# Shaping a nanobody against 14 kDa phosphohistidine phosphatase

The target, a eumetazoan 14 kDa phosphohistidine phosphatase: MANSAEVDDKNYHILNSFTDVDIDESGTFKYILIKLTDRRSSSSKFIVRGYSWASYHADILDRLTASFEAASLTVECVGGGRIRRNENEILVYGYSTGFGRADHTITAERLRKAFPTLKISYSNDGY

The starting nanobody (VHH): QVQLQESGGGLVQAGGSLRLSCAASGNTSRIDFMGWYRQAPGKEREFVAAIIGEDYTVYADSVKGRFTISRDNAKNTVYLQMNSLKPEDTAVYYCASTAGIYWGQGTQVTVSS

The predicted pose of the binder on its target:
Amino acid sequence: MANSAEVDDKNYHILNSFTDVDIDESGTFKYILIKLTDRRSSSSKFIVRGYSWASYHADILDRLTASFEAASLTVECVGGGRIRRNENEILVYGYSTGFGRADHTITAERLRKAFPTLKISYSNDGY
Amino acid sequence: QVQLQESGGGLVQAGGSLRLSCAASGNTSRIDFMGWYRQAPGKEREFVAAIIGEDYTVYADSVKGRFTISRDNAKNTVYLQMNSLKPEDTAVYYCASTAGIYWGQGTQVTVSS
């Protein structure tokens, strides 16, 4: 059978292939809020990415940009901050000196969906 | 949280073929992107191919028609079949997952004339 070479072009939604939230399991680490836009449909969504290995907020964006662009997605960092996470709760706070403060209400909404058993809070005070 | 191990690199004559493998381990349930990048000496790392989501594949123009990416979900393994190899394909090939958050150590591919 030669069906492996067929292209299925109908209604594939590449944005749905990327998870809304990917963050480390514990600790205090930098995060960025990203707006992904599908160039073909003009649909968009916000995603949350945060990792302890990131020395700067830009390090996160730098790792992601080429892959999203290869997927025909426009990637825009719309701010950053920090996440403090333990087994019971997540606090979203702070800002990025380079990208500014993310809208932490958007981040918190995504986190509540991803982690329905955790207490999710945010603060626009502090760094 | 995801470990990637490449294999299958080596020395091959121009016009030949190689098949690279990338095995993923650790927390693989959230992998939404697996792909290949390469870096030739003195050049920037460049995208080669990826599988995104279920079966959406993307290729750099320089490898279209010669390289095929595939996945074995049972083994959490992605393959890059490289045919009609050219000296310009000589590079260290890196596997990446989660849109470039996790990377392997790389495998050398050398194409001799």

The site includes helical target residues I14, S17, R63, L64, A66, S67, F68, A70 and A71, strand residues D22, R49 and Y51, and loop residues F18, T19, D24, E25 and W53. Numbering is sequential along each chain, with no antibody scheme. Everything said here about structures and binding is computed, not measured.

Each trial changes the binder and is compared with the working design, the best so far.

## Trial 1

What does D32N+D55G do to the starting design?

Result: The variant is far inferior by the score, with no reliable pose. Binder D32, in CDR1, packs against target F18 and hydrogen-bonds to the T19 backbone, while D55, in CDR2, has no steady partner. Losing the aspartate at 32 is the likelier cause, though neither change is isolated.

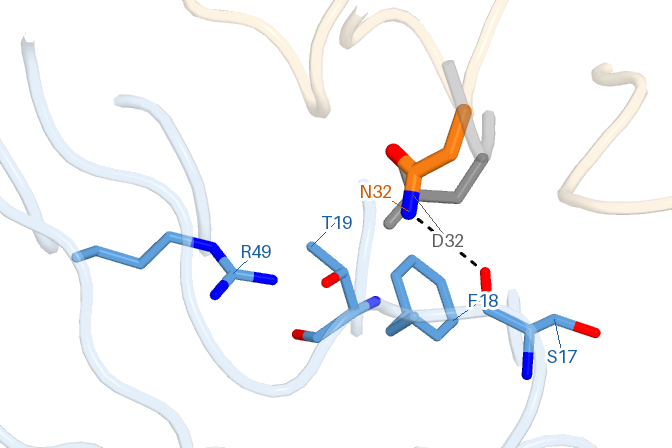
D32N near target S17, F18, T19 and R49, with the old side chain gray, the new one orange and target residues blue. These views use one predicted model apiece and draw its polar contacts as dashes; a bond that most other predictions lack is treated as absent in the text.

## Trial 2

How does V58I fare in CDR2?

Result: The score is essentially level, and the change is not kept. Valine grazes target A70, whereas the longer isoleucine packs against A70 and A71. Binder I52 loses its own contact with A71, so the gain may simply be a trade.

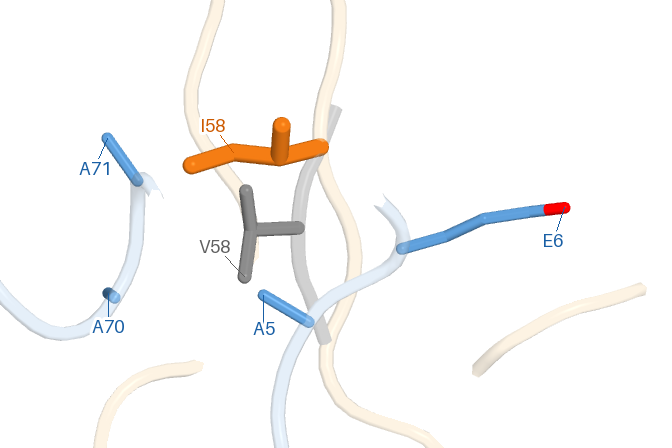
V58I with target A70 and A71.

## Trial 3

What follows from N27D+G53L?

Result: The modelled interaction gets much weaker, and no dependable pose emerges. Binder N27, in CDR1, brushes target E25, which could repel an aspartate. G53, in CDR2, lies by target S17, where leucine might crowd the surface or strain the loop.

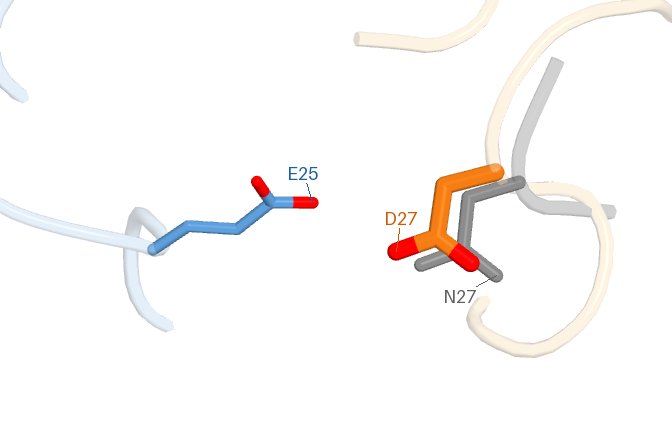
N27D with target E25.

## Trial 4

How does CDR3 respond to T98G+G100K+Y102N?

Result: This design is far inferior by the score and has no convincing placement. The original residues make only light contact: T98 with target D22 and L64, G100 with R63 and S67, and Y102 with D22. Lysine may be repelled by R63, or the combined changes may reshape the loop.

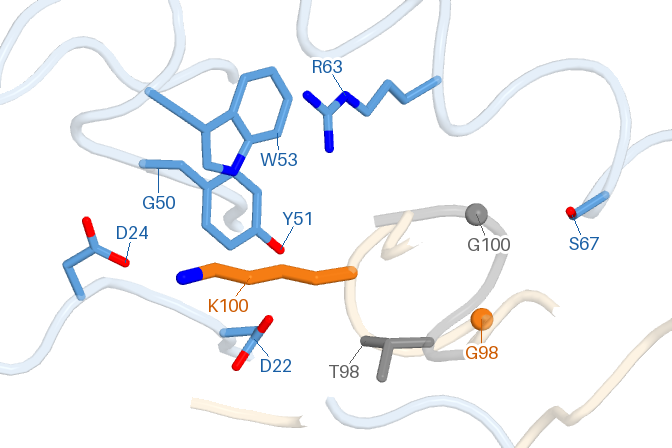
G100K and T98G, laid onto the earlier pose, near target D22, Y51, R63 and S67.

## Trial 5

What is the effect of G53R+V58N in CDR2?

Result: The modelled interaction gets weaker, and the pose shifts. R53 finds no steady partner, and N58 packs on target I14 instead of grazing A70. Binder Y37 gains packing on target S67, but D32 loses its bond to the T19 backbone, Y56 leaves I14 and I101 leaves W53. These losses plausibly outweigh the gains.

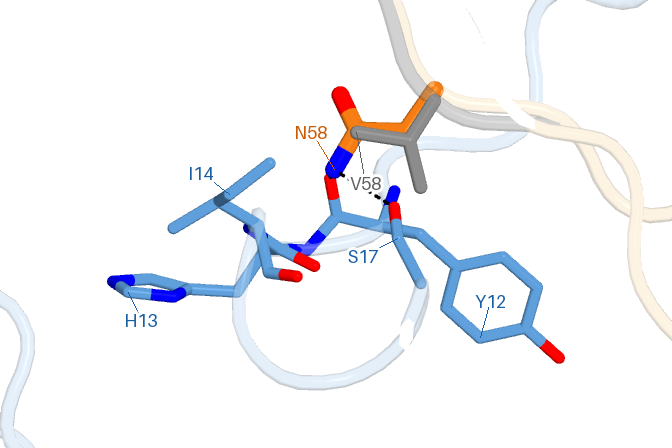
V58N near target Y12, H13 and I14, with the old binder laid onto the new pose.

## Trial 6

Where does R30Y+D32N in CDR1 lead?

Result: The variant is far inferior by the score, and its pose is uncertain. Binder R30 starts with a hydrogen bond to target T19 and a salt bridge to D22, which tyrosine cannot reproduce in full. D32N also appears in trial 1, however, so position 30 need not be responsible.

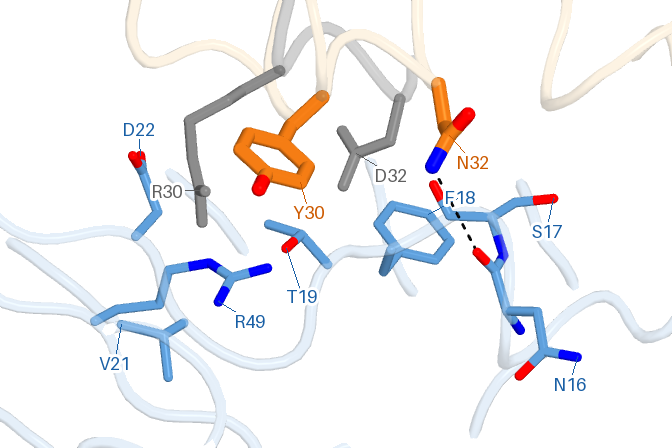
R30Y and D32N near target F18, T19, D22 and R49.

## Trial 7

What happens with V58M+G100D?

Result: The modelled interaction gets far weaker, leaving no trustworthy pose. Methionine lengthens the side chain facing target A70, and aspartate could in principle pair with target R63. Since variants with either charge at binder position 100 do badly, glycine's size or flexibility may matter more, though it never changes alone.

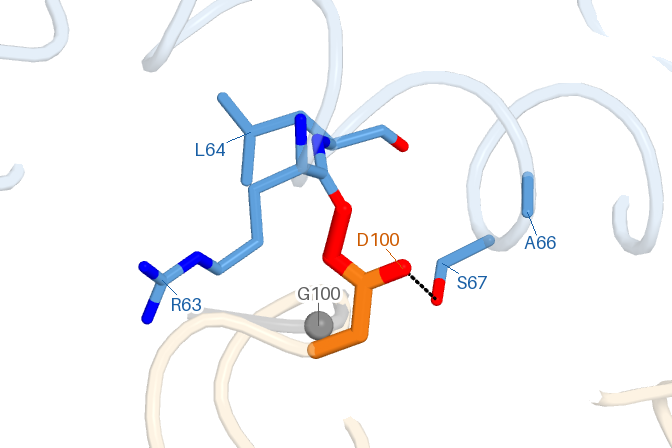
G100D with target R63, L64, A66 and S67.

## Trial 8

What about V58H alone?

Result: It is far inferior by the score, with no settled pose. Valine and isoleucine are both accommodated beside target A70, which suggests that histidine's broad, polar ring suits this small nonpolar patch poorly.

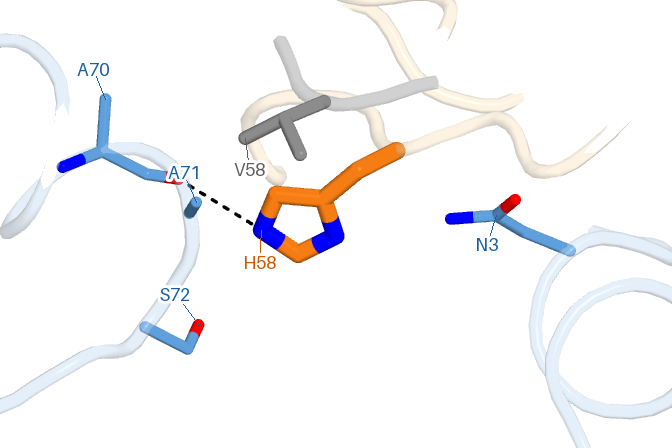
V58H with target A70, A71 and S72.

## Trial 9

How does G53H+I101T compare?

Result: The modelled interaction gets much weaker, and the binder cannot be placed reliably. Binder I101, in CDR3, packs against target Y51, W53 and L64, while its backbone bonds to R63. The smaller, polar threonine probably fills that hydrophobic space less well, although histidine beside target S17 could also contribute.

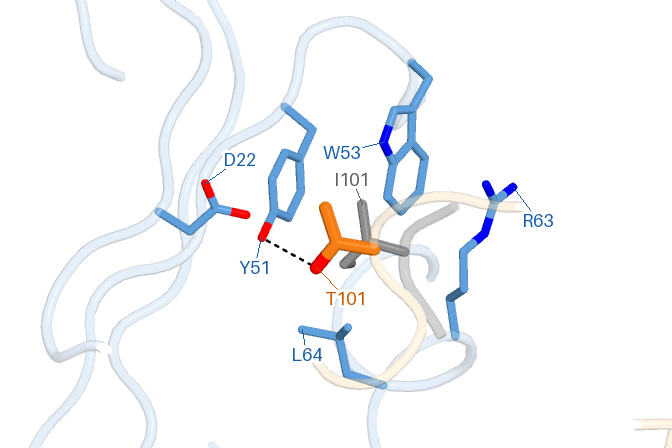
I101T with target Y51, W53, R63 and L64.

## Trial 10

What does T57I do in CDR2?

Result: The modelled interaction is about unchanged, so the working design stays. Threonine has no steady contact, and isoleucine only skims target D8. Binder V58 now packs on target A70, without evident benefit.

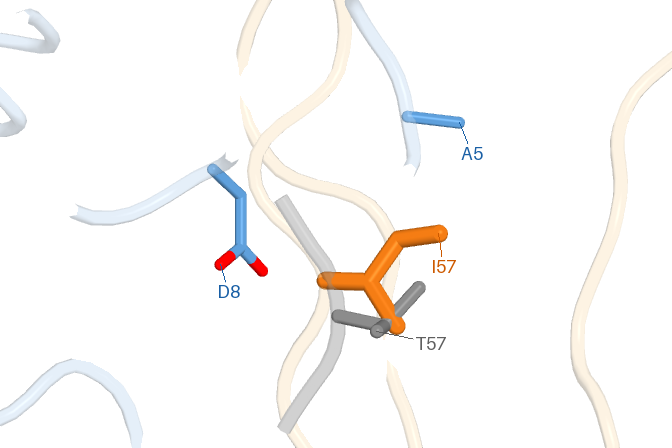
T57I with target A5 and D8.

## Trial 11

How does I52V+V58I fare in CDR2?

Result: The pair is superior by the score and becomes the working design. The shorter V52 keeps target I14 and F18 but gives up A71, while I58 covers A70 and A71. Because V58I alone is neutral, trimming position 52 seems to help, perhaps by leaving room for I58.

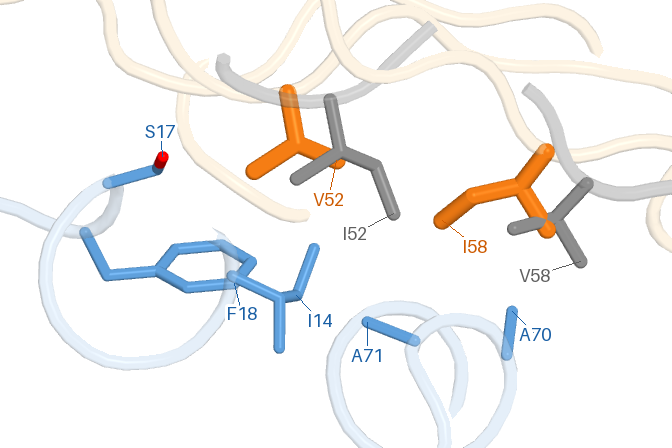
I52V and V58I with target I14, F18, A70 and A71.

## Trial 12

What comes of R30Y+D32N+I58A?

Result: The modelled interaction gets far weaker, with no credible pose. In the working design, binder R30 sits near the like charge of target R85, and D32 adds a salt bridge with target R49. Asparagine cannot form that bridge, and alanine is probably too short to cover A70 and A71 as I58 does.

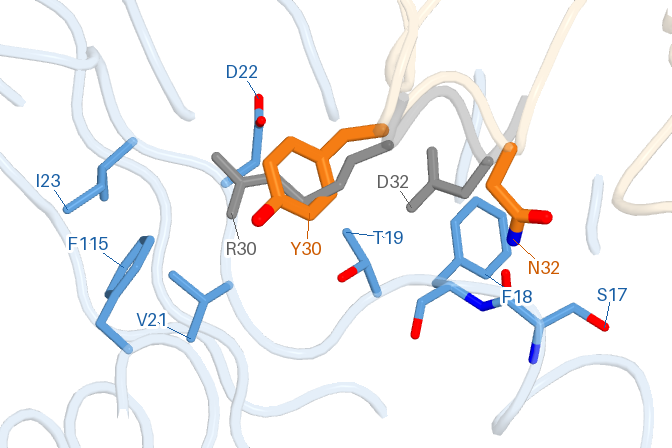
R30Y and D32N, laid onto the earlier pose, near target F18, T19, D22 and F115.

## Trial 13

What is the effect of T98N in CDR3?

Result: The modelled interaction gets much stronger, and the change is carried forward. Threonine merely brushes target D22 and L64, whereas asparagine hydrogen-bonds to D22. Its amide reaches farther than threonine's hydroxyl and suits a carboxylate, which likely explains the gain. Binder V52 also picks up packing on target S17.

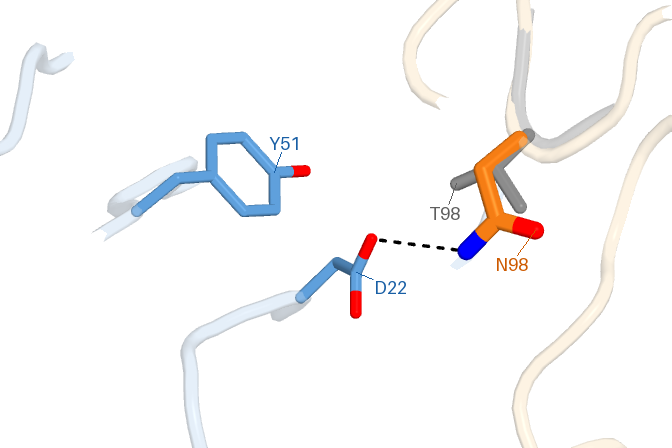
T98N with target D22 and Y51.

## Trial 14

How does the working design respond to R30A?

Result: It is about equal by the score, and the change is not kept. Binder R30 by now only grazes target T19, D22 and F115, and alanine still grazes the first two. The arginine appears dispensable in this design.

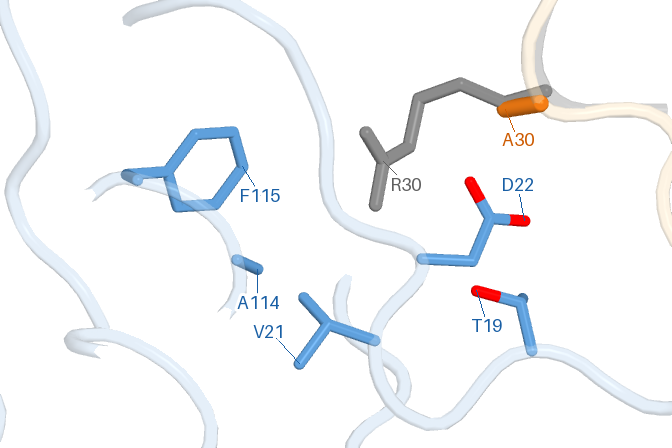
R30A with target T19, D22 and F115.

## Trial 15

What does N27K+D32Q+F33I do in CDR1?

Result: The variant is far inferior by the score and lacks a reliable pose. Each change replaces an engaged residue: N27 now hydrogen-bonds to target E25, D32 holds F18, T19 and R49, and F33 packs on F18 and S67. Lysine might pair with E25, but losing the aspartate's charge or the aromatic ring could easily outweigh that.

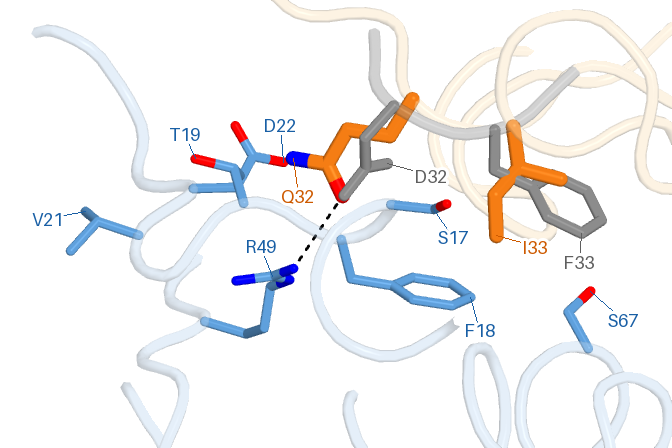
D32Q and F33I with target F18, T19, R49 and S67.

## Trial 16

What follows from V52N+G100E?

Result: The modelled interaction gets far weaker, and no firm pose appears. Asparagine puts a polar group where binder V52 packs on target I14, S17 and F18. Glutamate adds bulk at G100, beside target R63 and S67. Either could be responsible.

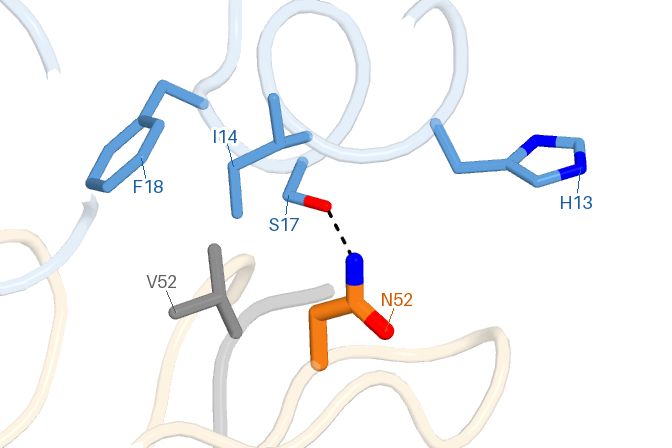
V52N with target I14, S17 and F18.

## Trial 17

How does R30T+D55S+Y56F compare?

Result: This set is superior by the score, and all three changes enter the working design. T30 only brushes target D22, S55 has no steadier partner than aspartate had, and F56 packs on target I14 as tyrosine did. The contacts do not explain the gain, and no single change can claim it.

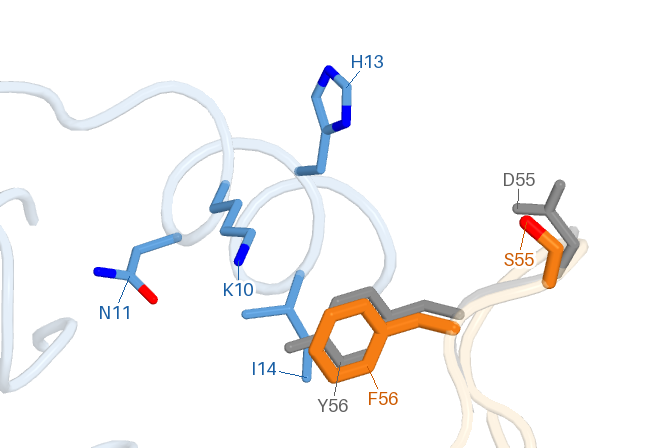
Y56F and D55S near target K10, N11, H13 and I14.

## Trial 18

What happens with F33H in CDR1?

Result: The modelled interaction gets much weaker, with no dependable pose. Binder F33 packs against target F18 and S67. Histidine keeps a ring but is smaller and more polar, so this spot apparently needs phenylalanine's hydrophobic face.

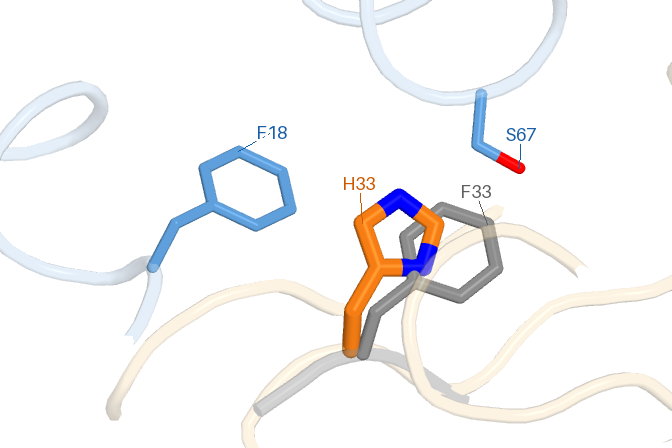
F33H, laid onto the earlier pose, with target F18 and S67.

## The final design

The best design comes from trial 17 and carries R30T+I52V+D55S+Y56F+V58I+T98N. It is far superior to the start by the score, and its interface is predicted with confidence.

Its sequence: QVQLQESGGGLVQAGGSLRLSCAASGNTSTIDFMGWYRQAPGKEREFVAAIVGESFTIYADSVKGRFTISRDNAKNTVYLQMNSLKPEDTAVYYCASNAGIYWGQGTQVTVSS

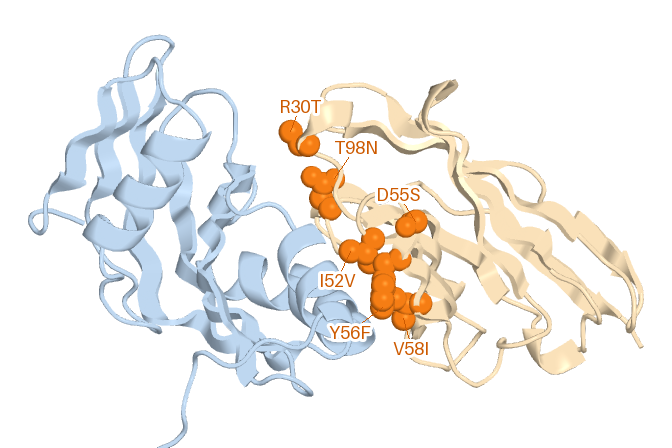
The final complex, with the target pale blue, the binder pale orange and side chains that differ from the start as orange spheres.

## What this target wants

The predictions favor nonpolar cover for the target's hydrophobic surface: binder F33 on F18, V52 and F56 on I14, I58 and framework F47 on A70, and I101 against Y51, W53 and L64.

They also favor well-placed polar partners. The clearest is binder N98 bonding to target D22. Binder D32 pairs with target R49 and the T19 backbone, and N27 bonds to E25. Framework Y37 and the A99 backbone, both retained throughout, hold target S67. Binder positions 30 and 57 look more permissive.

The predictions disfavor histidine at binder positions 33 and 58. Replacing D32, G53 or G100, or making 52 or 101 polar, also looks best avoided, although those changes are only seen in combination with others.